# A minibinder against UPF0102 protein ITP53_33055

The surface covered by the binder on UPF0102 protein ITP53_33055, from Nonomuraea, is made up of strands near the target's C-terminus, the loops around them and helices on either side.

Target sequence: MNDQGPGGRAPGEQGPGTQRLSRREPGDQGLSKQELGKHGEQLAVTYLETKGMKIVERNWRCRHGEIDIIAEDGSSLVVVEVKTRSGRSHGTALESVGPAKLARLRMLAAKWLATQPCTFDAVRVDVIALERFAGDFALSHVRGAI

Starting minibinder, 77 residues: PEMELVLILPNGKMVPLSNEALEFMFEKEGTPEELRKKYLKGLSEEELEQVIRSFESRKEFFEEILKERKEEEKKRQ

Here is the predicted structure of the unmutated complex.
């Protein structure tokens, strides 16, 4: 029971099963860029948990940037960048995560670790790319993209 | 780096596409071919049809990419 109100709220906070709010345009993949990104991130979380990883933080921010997902894989800390794309766009989601972004993620991981009382044997940066076609997603998981 | 490929159907079911994903999901009990066949038998007819449509869509996408790259290569010559 939700005592916050009877109906839907802002986009992105709604659960499944009630979304008949607007008719989609031809050529549109049916989701806004924000909605697609939020859905892709949730799929990534579900996938990582299926692999036995523990999700520690989502959308962590500091003044230097942000990390999409921070997880534990055994004794390793894993920083995960999630990229989601739709349709027949040129290029793949993986092509949008280059060396500069990977270096930045490693720096951000160090800053997050400085705020934690725990230690890890290793730090890894992973990339999850989700590409939507015809209502489903292809998920690519690159382990240790460094 | 290692890469795993998984298809996520509209109902949330995860269909392993790469041998790495298959081996992980089934804890390496059998050959990749045996594991893929076992997994496919567990899909409903509707789910299997969705997988087929998904592959057809992706084939078309990659064919378009290949065609564009060949056309760009010709322009450089």
């Amino acid at each position: 029971m939700n005592d916050q109100g009877p109906g839907g709220r802002a986009p992105g906070e709604q659960g499944p099963g009630t979304q008949r709010l607007s008719r989609r345009e031809p050529g549109d993949q049916g989701l806004s860029k924000q909605e697609l990104g939020k859905h892709g991130e949730q799929l990534a979380v579900t996938y990582l948990e299926t692999k036995g990883m523990k999700i520690v933080e989502r959308n962590w921010r500091c003044r230097h940037g942000e990390i999409d997902i921070i997880a534990e894989d055994g004794s390793s800390l894993v920083v995960v960048e999630v990229k989601t794309r739709s349709g027949r766009s040129h290029g793949t989601a993986l092509e949008s995560v280059g060396p500069a972004k990977l270096a930045r993620l490693r720096m951000l991981a160090a800053k997050w670790l400085a705020t934690q009382p725990c230690t890890f044997d290793a730090v890894r940066v992973d990339v999850i790319a989700l590409e939507r076609f015809a209502g489903d997603f292809a998920l690519s998981h690159v382990r240790g993209a460094i | 780096p290692e890469m795993e490929l998984v298809l996520i159907l509209p109902n949330g079911k995860m269909v392993p596409l790469s041998n790495e994903a298959l081996e992980f999901m089934f804890e390496k009990e059998g050959t990749p071919e045996e594991l893929r066949k076992k997994y496919l038998k567990g899909l409903s007819e509707e789910e299997l049809e969705q997988v087929i449509r998904s592959f057809e869509s992706r084939k078309e996408f990659f064919e378009e990419i290949l065609k564009e790259r060949k056309e760009e290569e010709k322009k450089r010559q």

All structures and binding effects described here are computed estimates that only experiments could confirm. Each round made one substitution in the template, meaning the best design up to that point. The first template was the starting binder, which had no reliably modelled position on the target.

## The fourth helix and first strand

In round 1, F61Y was predicted to be neutral for binding the target. The tyrosine, in the binder's fourth helix, lay against target R88. It kept the aromatic ring and added a hydroxyl, but the uncertain starting complex offered no contacts for comparison. F61 was retained.

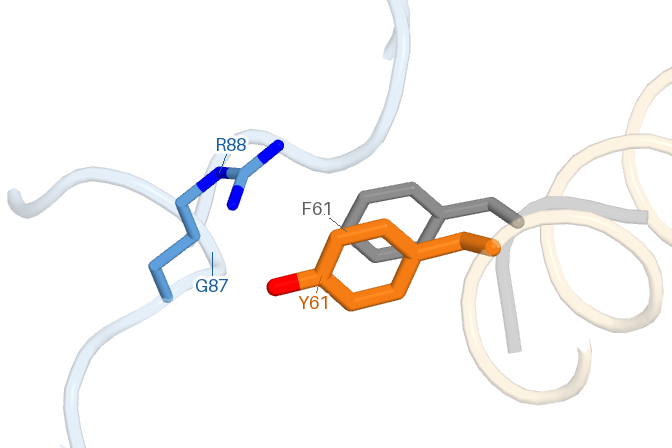
F61Y near target G87 and R88, with the old binder laid onto the new pose, the old side chain in gray, the new one in orange and target residues in blue. In every panel, a dashed line is a polar contact in that particular model; only those that persist from model to model count as bonds in the text.

In round 2, E4M in the binder's first strand produced predicted binding equivalent to the template's. Exchanging a carboxylate for a flexible, nonpolar side chain left the binder's placement as uncertain as before, and the template was unchanged.

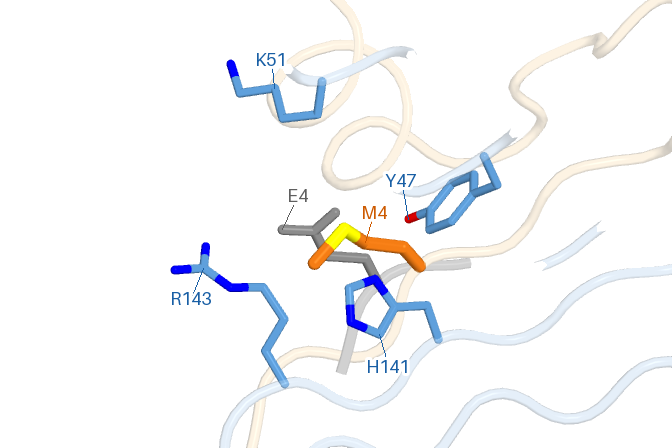
E4M with target Y47, K51, H141 and R143.

The L7F variant of round 3 was expected to bind less avidly than the template and was dropped. It put an aromatic ring in place of a branched aliphatic side chain on the same strand. Neither version docked convincingly, so no contacts could account for the decline.

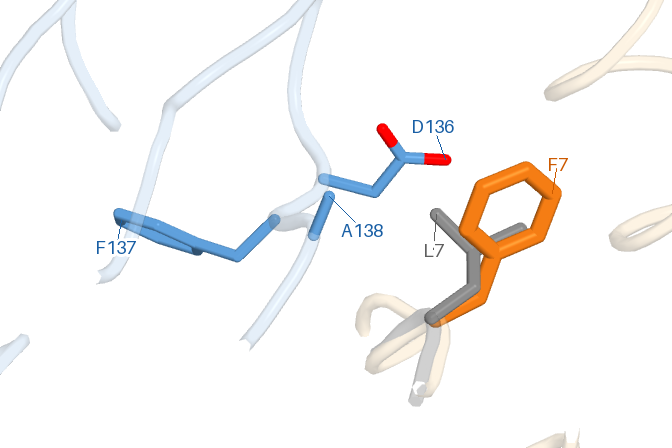
L7F with target D136, F137 and A138.

Round 4 tested E2D, which left predicted binding essentially unaltered. The shorter acid, near the start of the first strand, now formed a main-chain hydrogen bond with target R143. This bond did not involve the side chain and brought no evident advantage, so E2 stayed.

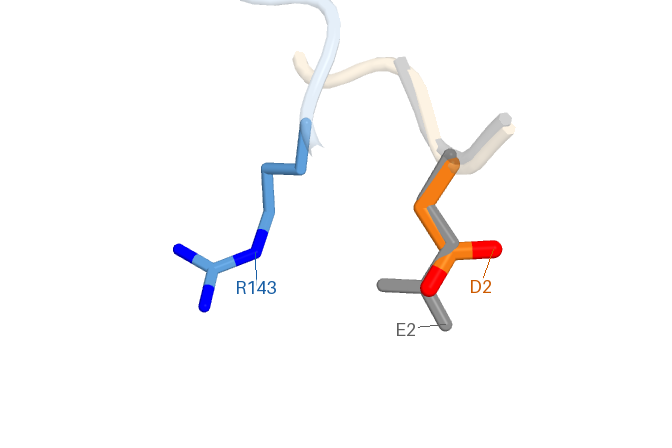
E2D beside target R143.

Applied in round 5, E4V was predicted to make little difference to binding. The valine rested against target Y47, and its backbone hydrogen-bonded to that of target H141. Valine generally suits a strand, but this arrangement fared about as well as the unsettled template and was not adopted.

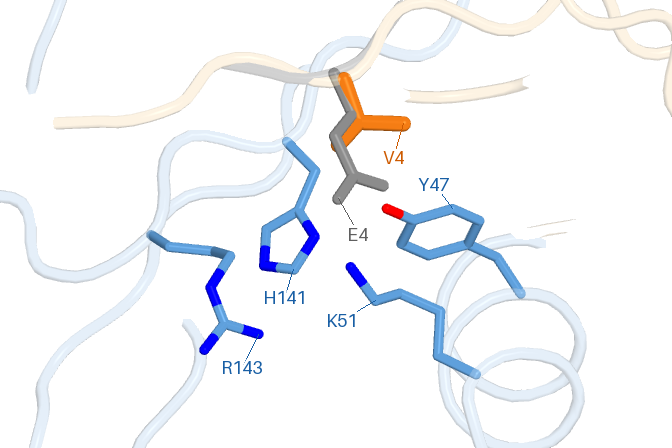
E4V with target Y47, K51, H141 and R143.

## The N-terminus and the helical face

In round 6, P1Q produced much tighter predicted binding than the template. The binder now had a well-defined position, with its N-terminal glutamine against target V142. Replacing proline's rigid ring may have let the end of the chain settle along the target's strand, although that contact alone hardly explained so large an effect. The P1Q design became the template.

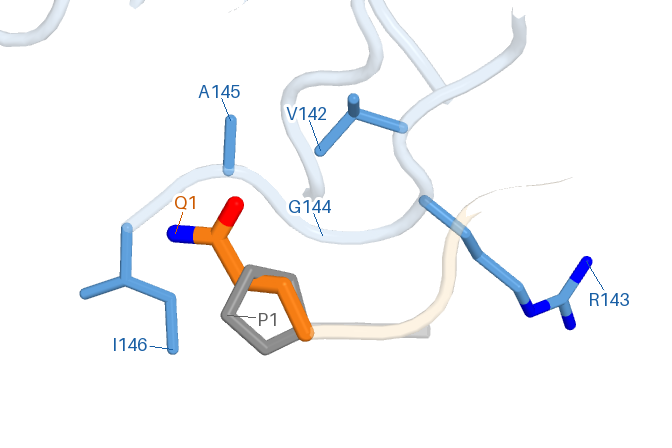
P1Q with target V142, R143, G144, A145 and I146.

Round 7's E64K variant was predicted to bind more avidly than the template. The glutamate, in the fourth helix, had made no consistent contact, whereas the lysine lay against target T92. Binder E68 also gained a hydrogen bond to T92, while binder R58 lost one to the backbone of target G87. Lysine's longer reach may have helped, as may reversing the charge on a helix facing the target's acidic E95. E64K was carried forward.

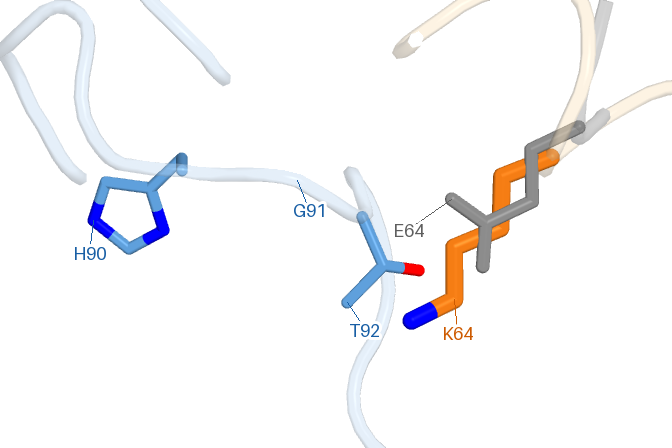
E64K with target H90, G91 and T92.

## Along the paired strands

What L5A produced in round 8 was far weaker predicted binding, and it was discarded. The leucine, in the first strand, had only grazed target A138, L139 and S140, yet with alanine the binder no longer docked reliably. Such light contacts did not explain the loss. The leucine may have supported the binder's own fold, holding the strand in shape for pairing.

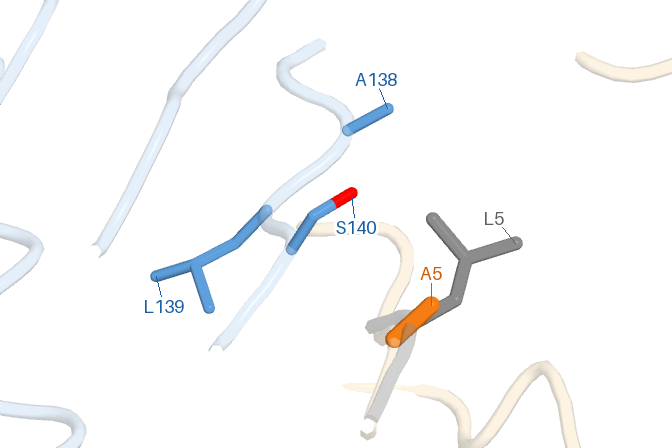
L5A with target A138, L139 and S140.

In round 9, E2S was predicted to be detrimental to binding. Serine preserved the main-chain hydrogen bond with target R143, but the distant bond between binder E68 and target T92 disappeared. A negative charge may be useful beside the arginine, which would fit the earlier tolerance of aspartate, though no salt bridge was seen. The template kept E2.

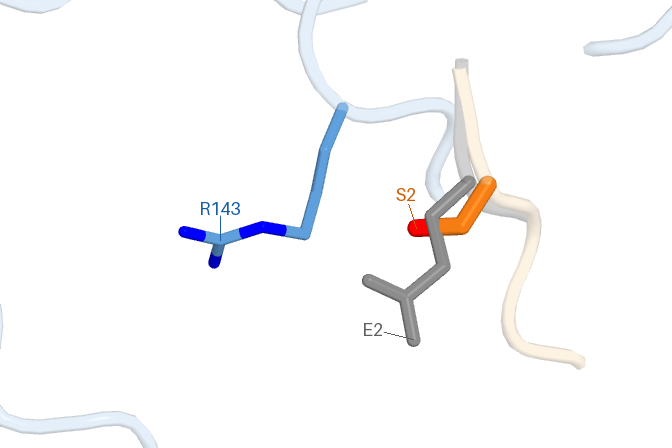
E2S beside target R143.

Round 10 returned to E2D, which gave about the same computed binding as the template, now carrying Q1 and K64. Both acids made the same backbone bond with target R143. Together with the serine result, this suggested that charge mattered more here than side-chain length. The substitution was not kept.

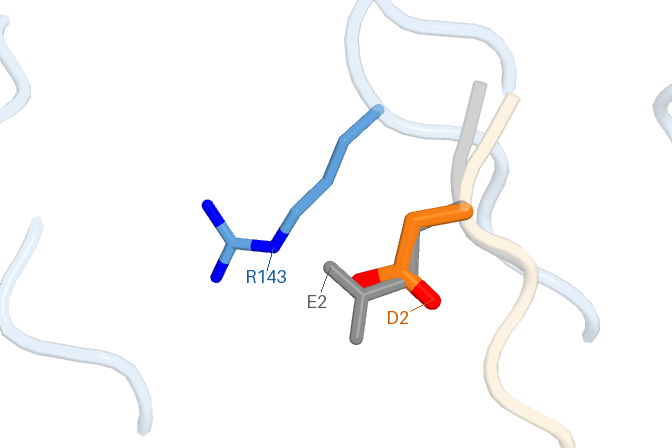
E2D in the later template, beside target R143.

The V6Q variant of round 11 was expected to bind less avidly than the template. Like valine, glutamine touched target Y47 and paired with the backbone of target L139. It added packing against L139, while the bond from binder E68 to target T92 was lost. A polar amide probably suited these largely hydrophobic neighbours less well than a compact, strand-favoring valine, and V6 remained.

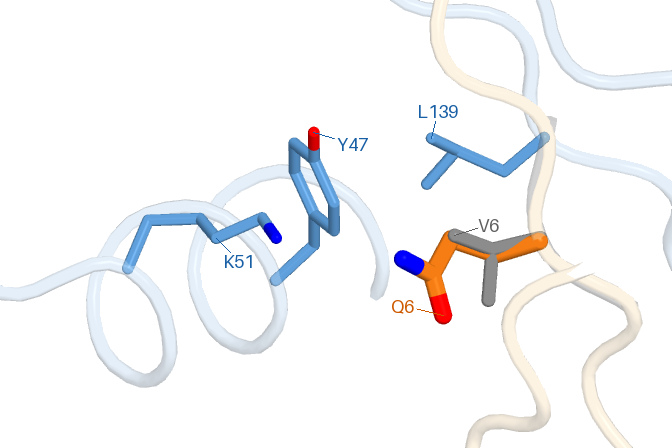
V6Q with target Y47, K51 and L139.

In round 12, E4W resulted in much weaker predicted binding. The glutamate had leaned on and hydrogen-bonded to target Y47, formed a salt bridge with K51 and paired with the backbone of H141. Tryptophan instead lay against target E131, A138, L139 and S140, and the binder shifted.

Binder Q1 and M3 came away from target V142, and binder E2 lost its backbone bond to R143. New contacts, from binder E2 to target L94 and from binder L5 to target L139 and H141, did not compensate. The bulky indole apparently disrupted the strand alignment. Methionine and valine had been neutral here, though only before the binder docked reliably, so the cost of losing the charge alone was unclear. E4W was set aside.

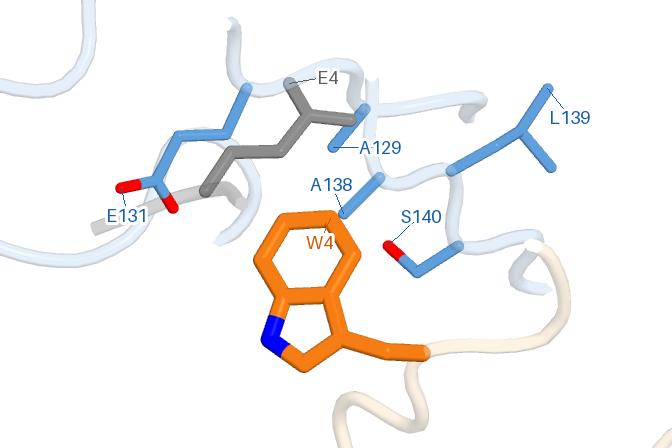
E4W with target A129, E131, A138, L139 and S140, the old binder laid onto the new pose.

## The helices and their connecting loop

Applied in round 13, E68M was predicted to be beneficial for binding. The glutamate in the fourth helix had hydrogen-bonded to target T92, whereas methionine just brushed L94 and E95. Elsewhere, binder Q1 gained contact with target A145 and binder L7 with target F133, while binder I8 lost its packing against target F137.

An uncharged side chain plausibly suited the hydrophobic L94 and avoided repulsion from E95. The T92 bond proved dispensable, making its loss a doubtful explanation for rounds 9 and 11. E68M joined the template.

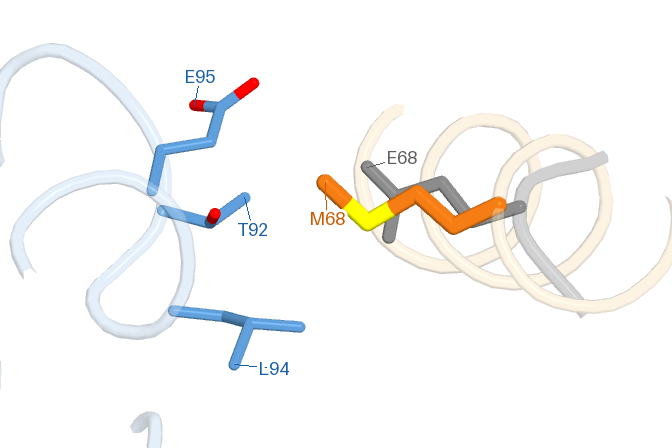
E68M with target T92, L94 and E95.

In round 14, R58H gave predicted binding on a par with the template's. The arginine, in the loop before the fourth helix, had touched target G87 and F133 and hydrogen-bonded to the G87 backbone, but also sat near the like-charged R88. Histidine kept only the F133 contact, and binder P10 gained one with target D136. Reduced repulsion may have offset the lost bond. R58 was retained.

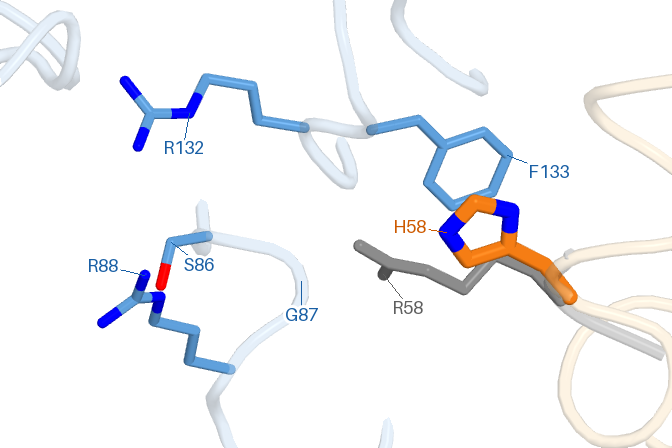
R58H with target S86, G87, R88, R132 and F133.

The R58Y variant of round 15 was expected to bind about as well as the template. Tyrosine also gave up the contacts with target G87 and stayed against F133, while hydrogen-bonding to the backbone of A134. Packing on F133, common to all three side chains, may have been this position's main contribution. The template stood.

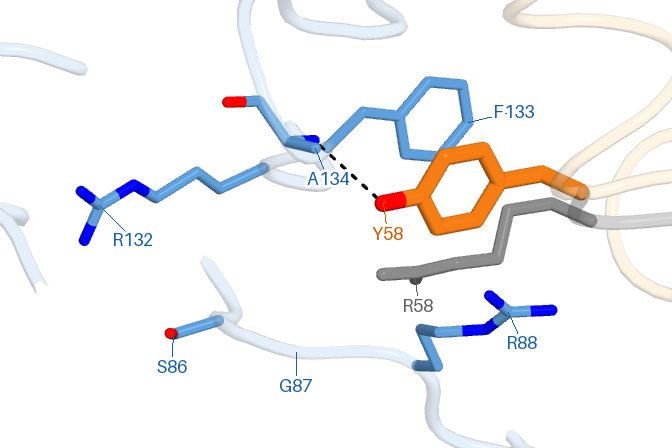
R58Y with target S86, G87, R88, R132, F133 and A134.

Round 16 introduced Q50L in the third helix, with no appreciable change in predicted binding. Glutamine had hydrogen-bonded to target D136, which the nonpolar leucine only skimmed, and binder K64 picked up contact with target T92. The hydrogen bond seemed to contribute little, or its loss was offset. Q50 stayed.

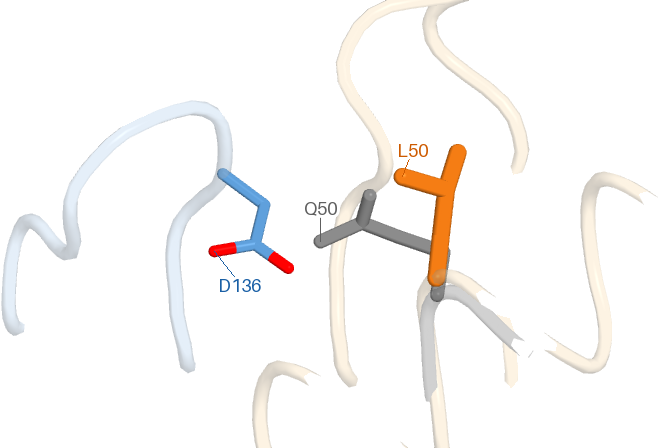
Q50L beside target D136.

In round 17, M68Y was predicted to be neutral for binding. Tyrosine sat more fully against target L94 than methionine had. Binder M3 gained contact with target S140 and binder R58 a salt bridge with target E131, but binder K64 lost its salt bridge with target E95. These changes may have cancelled out, and M68 was kept.

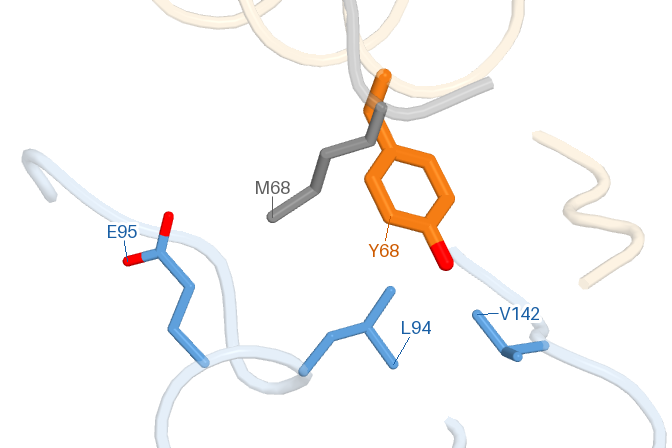
M68Y with target L94, E95 and V142.

## The complete interface

The best design carried P1Q, E64K and E68M. It had a confidently modelled interface and was predicted to bind far better than the starting binder.

Final sequence: QEMELVLILPNGKMVPLSNEALEFMFEKEGTPEELRKKYLKGLSEEELEQVIRSFESRKEFFEKILKMRKEEEKKRQ

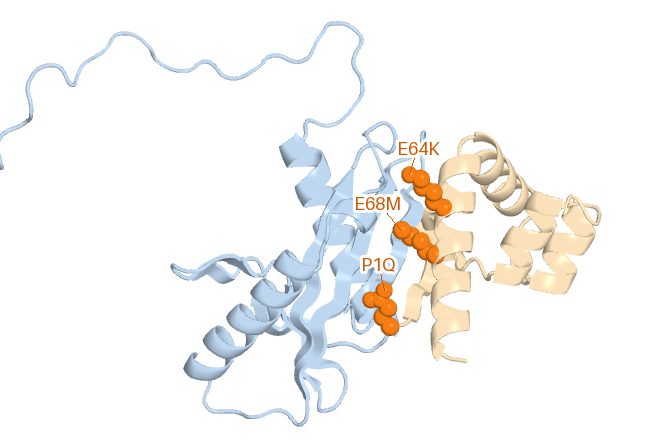
The whole final complex, with the target in pale blue, the binder in pale orange and the side chains that differ from the start as orange spheres.

## What this target wants from a binder

The predictions favored a strand running alongside the target's own, with binder E2, E4, V6 and I8 making backbone bonds to target R143, H141, L139 and F137, respectively. At the strand's start, glutamine was strongly preferred to proline. Binder Q1 ultimately touched target V142 and A145 and hydrogen-bonded to the backbone of I146.

Along that strand, the models favored an acid at position 2, leucine at 5 and compact, hydrophobic valine at 6. Binder E4 complemented target Y47 and K51. Binder M3, I8 and M14, never varied, added nonpolar contacts with target L94 and V142, L43 and L139, and T46 and Y47, respectively.

On the helical side, binder R58, F61 and F62 joined L7 around target F133. Near target L94 and E95, the predictions preferred lysine at binder position 64 and an uncharged methionine or tyrosine at 68 over the original glutamates. Positions 50 and 58 tolerated the alternatives tried.

The substitutions to avoid, by these predictions, were above all tryptophan at 4 and alanine at 5, followed by serine at 2, glutamine at 6 and phenylalanine at 7, the last tested only in the unsettled starting binder.